The target is a transcription factor of the LytR/AlgR response regulator family from an unclassified Algoriphagus, possibly just one domain of it. Proteins of this family bind DNA. The binder is a nanobody, a single antibody domain that reaches its target mainly through three loops, CDR1, CDR2 and CDR3. Residues are numbered sequentially along each chain shown.

Target sequence: MDNKKANTSAIHNNLFIRENGCLIKIKIDEIEFINTEDVNLKIYLKSKQYTLRNPVKDLMRKLPENQFKKVHKFYIVNLKNIETIKRTEIKINRVIIPLSRHYYNEISTSIKKQTISRNQIQ

Starting nanobody: QVQLVESGGGSVQAGGSLRLSCAASGKIDSILAYGWFRQAPGKEREGVAALFVDSGSTYYADSVKGRFTVSLDNAKNTVYLQMNSLKPEDTALYYCAAGKLATEDSLLPENYDYWGQGTQVTVSA

Modelled complex:
């Protein structure tokens, strides 16, 4: 009876971009990180990358609200694909992404409820 | 679109020091990592040292730790390799490399996009 809510969420897992005259489908969950330094955005997946000639705000409107976070003035990461977070860097796959001090506090708060505490001291 | 030019190689006796330089030019704003590699005749190219541009973190092969230091002068866009306490086994052609991404395996040549021509270092016993 109430499957329509889940189906609506599933249809937003795909992003279509135009590159070299073609529409290319990108699975949003497979996006690892986005570089915003150049006029053209670079979208990185595990073994390939794509270029997008749109403002970063246009891209972010198409992405799930709580899945992608800015971590550096030039980098946005997919939280689903983070392997480790250190004070100055984030590891995704084998890539080390710089993490600015400002954004460290924000990302730490974003994942707090998913963090397991080991402080069981008597 | 990135050019790397090494200099500072030469001959030195064991125990001596050399400082290699690597001048970077072109679209260097896209570079997140620099590396130094070396290749002796008949051997595979191996990573020596790496530096991440934004964090300043450095990484070294075990064979050179404590003897070699990598550094970056951002104003001159020049990467240095200070080599102290040189040994005959350090004899090799030394290459500077630059990568558009910083990676966990920073001493692997396949993670670098741009390469210099190399500068010879010869250490005599």

Plausible as they look, the structures and binding effects here are all computed, not measured.

In the starting model, CDR3 does most of the work. The binder's L101 rests against the target's F33 and Y44, A102 pairs backbone to backbone with I96, and E104 forms a salt bridge with K91. K100 sits near K42, a like charge. CDR1 adds L32 against Y75, while CDR2 places F52 on I96 and D54 on P98. Each mutant below is compared with the parent, meaning the best design so far.

### N111->L in CDR3

How should the N111->L mutant be ranked against the parent in binding the target? Below it, by prediction. The parent's N111 has no lasting contact with the target, and the mutant's modelled placement is too uncertain to show what L111 does. The contacts therefore don't explain the drop. The replacement does trade a polar side chain for a greasy one, which may disturb the loop. The parent stays.

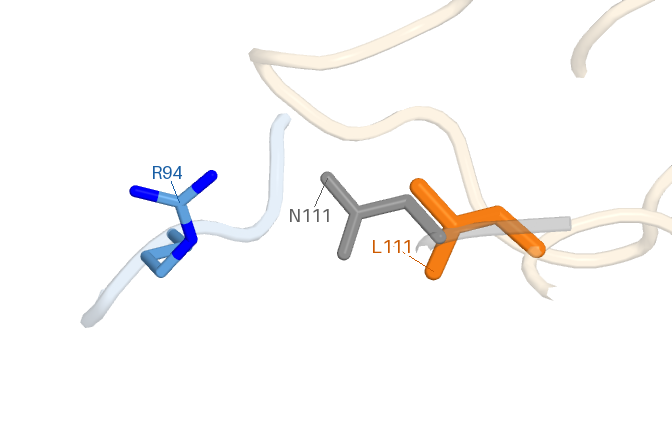
N111->L close up, with the old side chain in gray, the new one in orange and the target's R94 in blue. These views use one predicted model apiece and draw its polar contacts as dashes; the text goes by what most predictions agree on, which may be fewer bonds.

### L101->S in CDR3

True or false: the L101->S mutant is predicted to bind less tightly than the parent does. True, and by a large margin. L101 lies against the target's F33 and Y44, two aromatic residues. Serine is small and polar, so it probably offers them too little greasy surface. The model finds no dependable placement for this mutant, and the parent keeps L101.

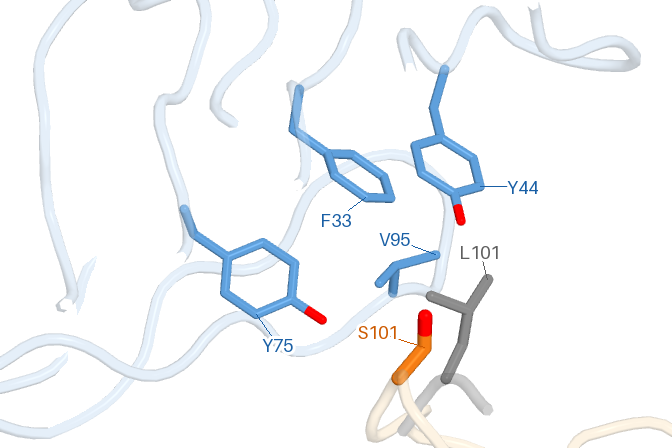
L101->S close up, with the target's F33, Y44, Y75 and V95.

### S30->Y, S55->Y and S57->K in CDR1 and CDR2

Is predicted binding worse or better with S30->Y, S55->Y and S57->K together? Better. S30 hardly meets the target's E37, whereas Y30 packs on E37 and F74 and hydrogen-bonds to D38, including its backbone. S55 and S57 start with no lasting contact. Y55 then covers T88, E89 and P98 and hydrogen-bonds to E89, while K57 forms a salt bridge with E89 despite having K86 nearby. Elsewhere, the binder's K100 gains a salt bridge with E37. Larger side chains and a well-placed charge probably help, but the three shares can't be separated. All three replacements enter the parent.

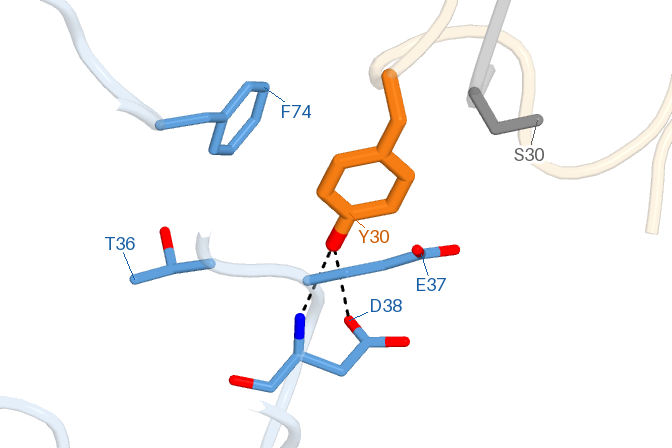
S30->Y close up, with the target's T36, E37, D38 and F74.

### Y30->W and F52->Q in CDR1 and CDR2

What verdict describes the predicted binding consequence of Y30->W with F52->Q? Decline. W30 still packs on the target's E37 but loses F74 and both hydrogen bonds to D38. Q52 only grazes I96, where F52 packs. Tryptophan lacks tyrosine's hydroxyl and glutamine is polar, so either replacement could contribute. The parent keeps Y30 and F52.

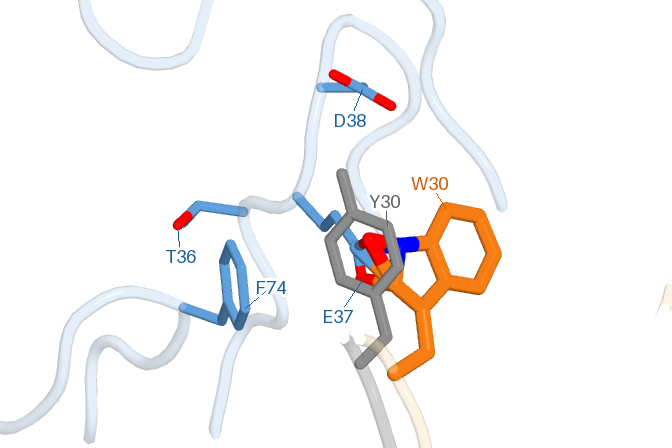
Y30->W close up, with the target's T36, E37, D38 and F74.

### K57->R, L101->N and D105->T in CDR2 and CDR3

If the parent acquires K57->R, L101->N and D105->T, which way would binding move? Sharply downward, the prediction says. In the parent, K57 bridges to the target's E89, L101 packs on F33, Y44 and Y75, and D105 bridges to R94. No trustworthy placement emerges for the mutant. Polar N101 probably suits that aromatic patch poorly, as S101 did, and T105 gives up a negative charge, but the blame can't be divided. None of the three is kept.

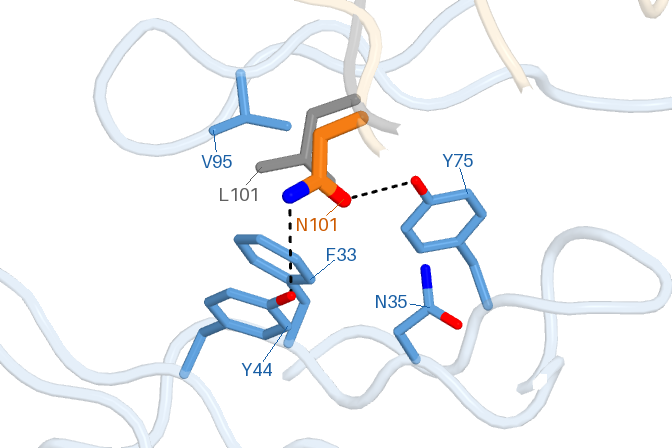
L101->N close up, with the target's F33, N35, Y44, Y75 and V95.

### K100->Y in CDR3

How should the K100->Y mutant be ranked against the parent? Far below it in predicted binding. K100 forms a salt bridge with the target's E37, and its backbone hydrogen-bonds to Y75. It also sits near K42, so removing its positive charge might have looked harmless. Yet tyrosine cannot replace the salt bridge, which is the likeliest reason for the fall. The modelled complex loses its reliable arrangement, and K100 stays.

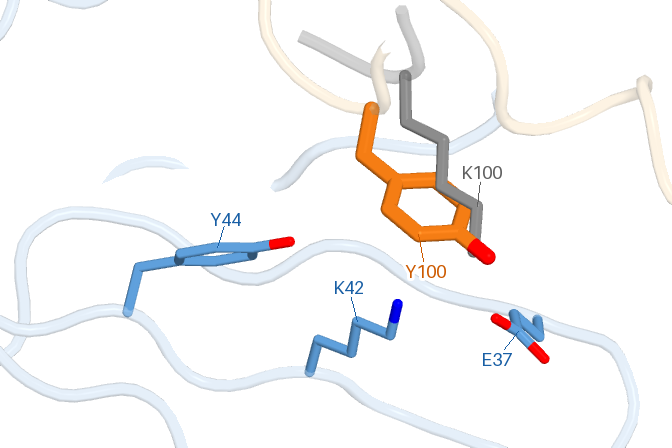
K100->Y close up, with the target's E37, K42 and Y44.

### Y30->D and F52->I in CDR1 and CDR2

True or false: the mutant with Y30->D and F52->I is predicted to bind less tightly than the parent. True, and much less tightly. Y30 lies beside the target's E37 and D38, both acidic, so a negative D30 probably meets repulsion where tyrosine packs and hydrogen-bonds. I52 replaces an aromatic side chain that packs on I96, and its share of the loss is unknown. The mutant has no well-defined pose, and the parent is unchanged.

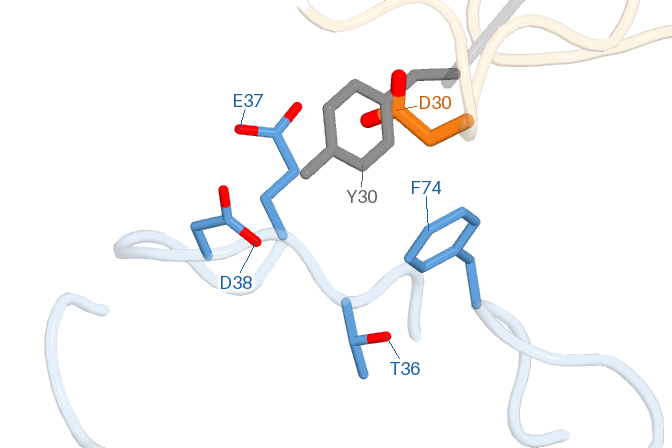
Y30->D close up, with the target's T36, E37, D38 and F74.

### K27->G, K100->W and E104->D in CDR1 and CDR3

Is predicted binding worse or better with K27->G, K100->W and E104->D? Much worse. The parent's K27 bridges to the target's D38, K100 to E37, and E104 to both K91 and R94. The first two replacements remove a positive charge each. The third keeps its negative charge on a shorter side chain. Loss of charge pairing is a fair inference, though the trio can't be untangled and the mutant's placement is unreliable. The parent keeps all three residues.

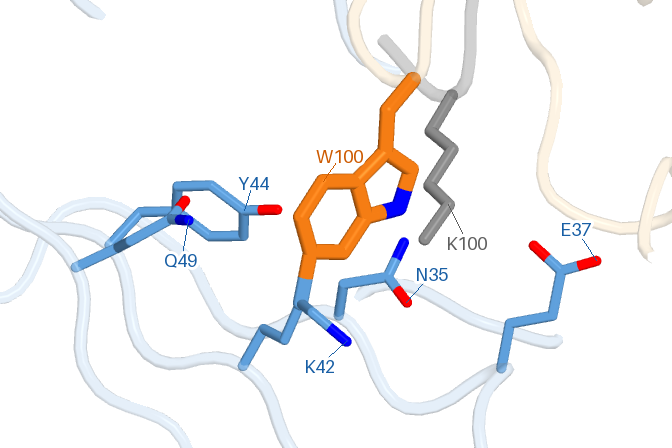
K100->W close up, with the target's N35, E37, K42, Y44 and Q49.

### F52->Y and A102->P in CDR2 and CDR3

What verdict describes the predicted consequence of F52->Y with A102->P? Collapse. A102 pairs backbone to backbone with the target's I96, and F52 packs on that same I96. Proline restricts the backbone and its hydrogen bonding, so A102->P is a plausible culprit, but Y52 came with it and isn't cleared. No firm pose remains, and neither replacement is carried forward.

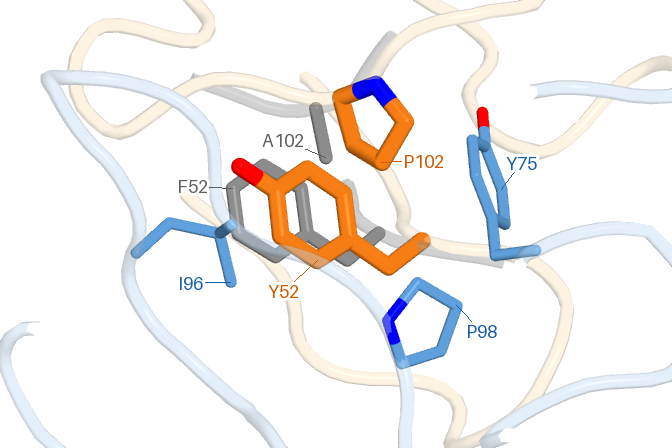
A102->P and F52->Y close up, with the target's Y75, I96 and P98.

### L32->Q in CDR1

If the parent acquires L32->Q, which way would binding move? Upward, according to the prediction. This is curious, because Q32 keeps its packing on the target's Y75 but loses P98, and the binder's K100 and L101 each lose a contact with Y75. The one gain is D54 packing on H72. The contacts don't account for the improvement; glutamine's polarity may simply suit this spot better than leucine's greasiness. Q32 joins the parent.

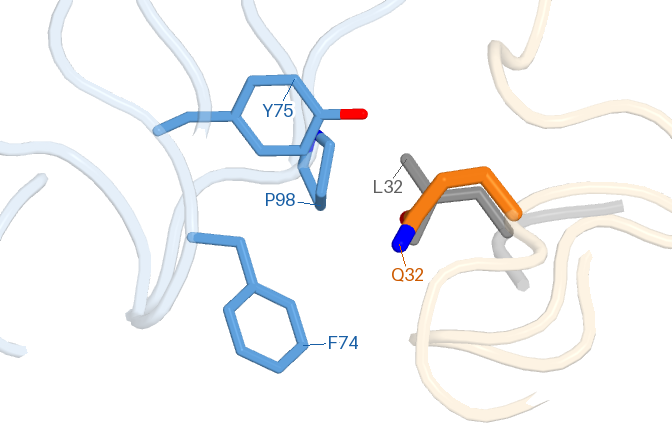
L32->Q close up, with the target's F74, Y75 and P98.

### D29->Q and T103->R in CDR1 and CDR3

How should the mutant with D29->Q and T103->R be ranked against the parent? Above it, by prediction. Q29 brushes the target's F74 just as D29 does, and R103 stays only lightly in touch with R94 and V95. Placing an arginine near R94 would not be expected to help by charge. Elsewhere, K100 and L101 regain their contacts with Y75, while D54 loses H72. The direct contacts leave the gain unexplained and don't say which replacement matters. Both are carried forward.

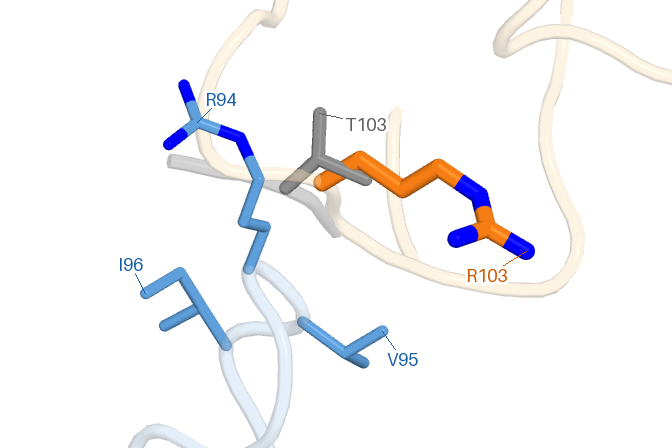
T103->R close up, with the target's R94, V95 and I96.

### S106->V in CDR3

True or false: the S106->V mutant is predicted to bind less tightly than the parent. False; the two come out about equal. Neither S106 nor V106 has a lasting contact with the target, so swapping a small polar side chain for a greasy one has little to act on. The parent keeps S106.

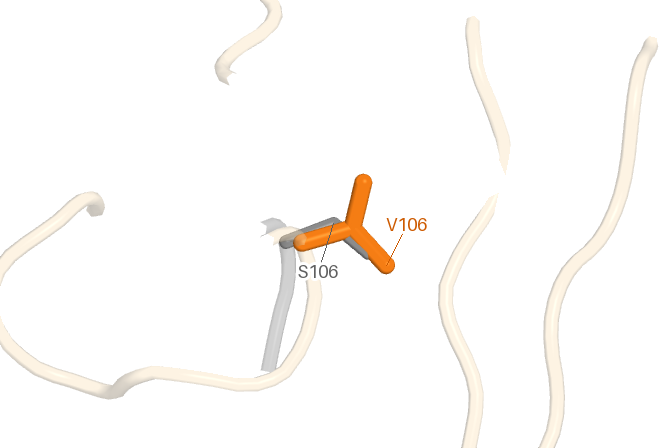
S106->V close up, with no target residue near enough to be drawn.

### F52->L and G99->A in CDR2 and CDR3

Is predicted binding worse or better with F52->L and G99->A? Neither; it holds about level. L52 only skims the target's I96, where F52 packs, but it is still greasy, which may be enough here. Position 99 touches nothing steadily before or after. D54 regains a hydrogen bond to H72. The parent stays as it was.

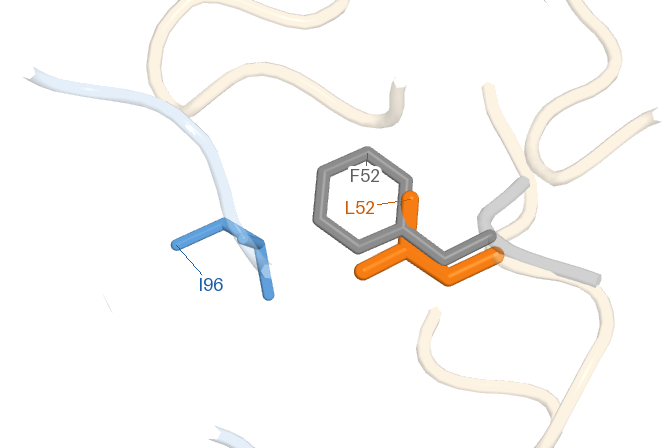
F52->L close up, with the target's I96.

### G99->A in CDR3

What verdict describes the predicted consequence of G99->A alone? None. A99 has no steady contact with the target, just like G99, and a single added methyl is a small change. Nearby CDR2 contacts do shuffle: Y55 gives up its hydrogen bond to the backbone of L99 and takes up E89 instead. With G99->A neutral alone, F52->L also appears to cost little in the previous mutant. G99 remains in the parent.

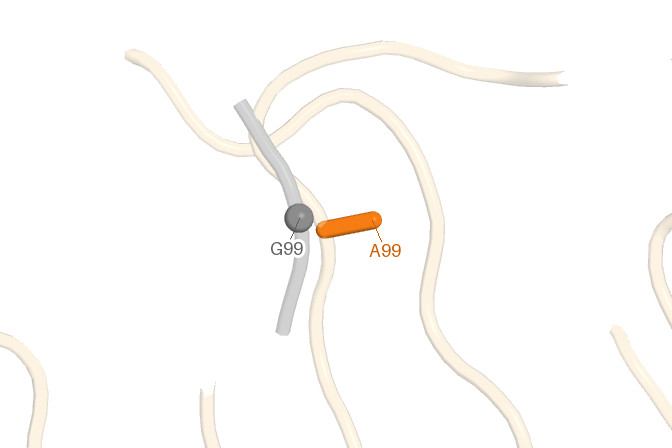
G99->A close up, with no target residue near enough to be drawn.

### I28->T in CDR1

If the parent acquires I28->T, which way would binding move? Probably nowhere; the prediction stays roughly flat. Neither I28 nor T28 has a steady contact with the target, so the change in polarity has no clear partner to affect. The parent keeps I28.

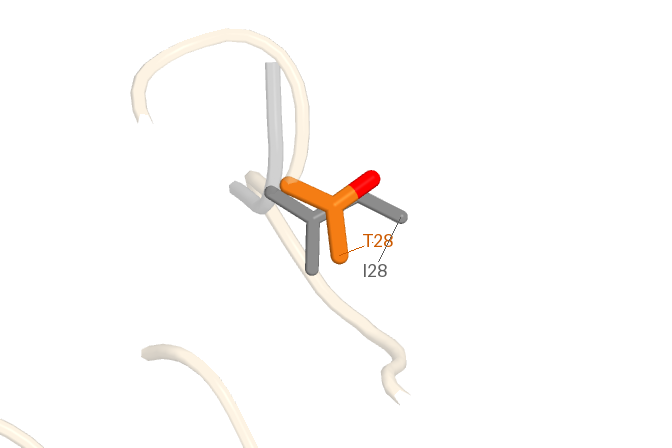
I28->T close up, with no target residue near enough to be drawn.

### Y30->V and A102->L in CDR1 and CDR3

How should the mutant with Y30->V and A102->L be ranked against the parent? Far below it in predicted binding. Y30 packs on the target's E37, D38 and F74 and hydrogen-bonds to D38. Valine is smaller and has no hydroxyl, so it probably can't do the same. L102 puts a bulkier side chain where A102 pairs with the backbone of I96, and may also do harm. The model offers no solid pose, and the parent stands.

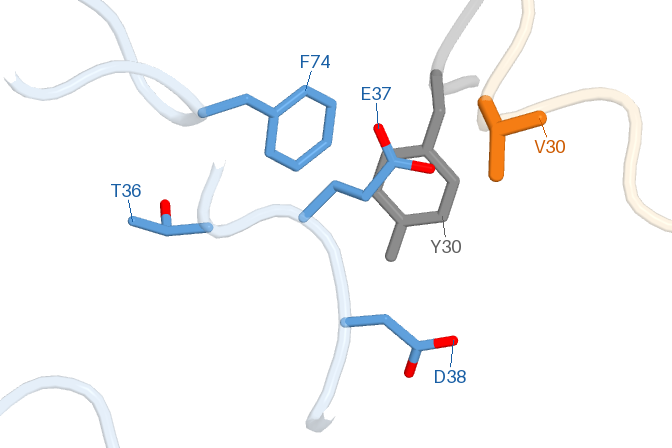
Y30->V close up, with the target's T36, E37, D38 and F74.

### The best design

The best design is the parent that carries S30->Y, S55->Y, S57->K, L32->Q, D29->Q and T103->R. It is predicted to bind far better than the starting nanobody, with moderate confidence in its modelled interface.

Final nanobody: QVQLVESGGGSVQAGGSLRLSCAASGKIQYIQAYGWFRQAPGKEREGVAALFVDYGKTYYADSVKGRFTVSLDNAKNTVYLQMNSLKPEDTALYYCAAGKLAREDSLLPENYDYWGQGTQVTVSA

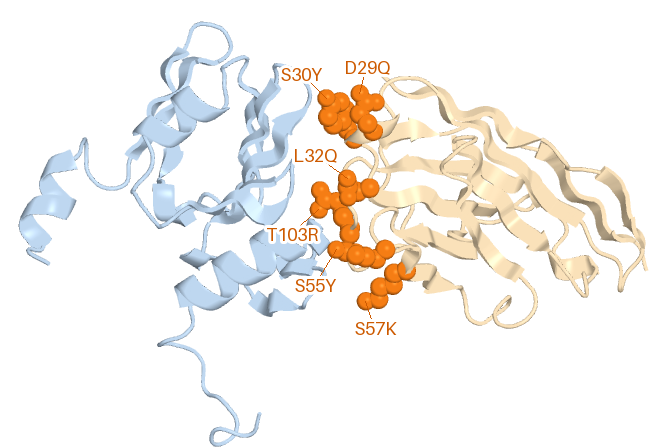
The whole final complex, with the target in pale blue, the binder in pale orange and the side chains that differ from the start as orange spheres.

### What this target wants from a binder

The predictions favor a greasy side chain at position 101, facing the target's F33, Y44 and Y75. Serine alone fails there, and asparagine fails in company. They also favor lysine at 100, near E37: tyrosine alone is costly, and tryptophan appears in a failed trio.

At position 30, tyrosine suits the patch formed by E37, D38 and F74. Tryptophan, aspartate and valine all appear in weaker mutants, though always with a second replacement. Position 52 seems to accept leucine as well as phenylalanine against I96. Glutamine, isoleucine and tyrosine there were tried only in losing pairs, so their own effects stay open.

Charge pairing is worth preserving: positive at 27 and 57 to meet D38 and E89, negative at 104 and 105 to meet K91 and R94. That advice rests on modelled contacts and on mutants with several replacements. At 102, a small residue that leaves the backbone pairing with I96 intact looks safest, since proline and leucine both appear in failed pairs.

Glutamine is favored over leucine at 32, and the pair Q29 and R103 helps, for reasons the contacts don't show. Positions 28, 99 and 106 tolerate the replacements tried but offer no gain. Leucine at 111 is best avoided, even though N111 itself touches nothing steadily.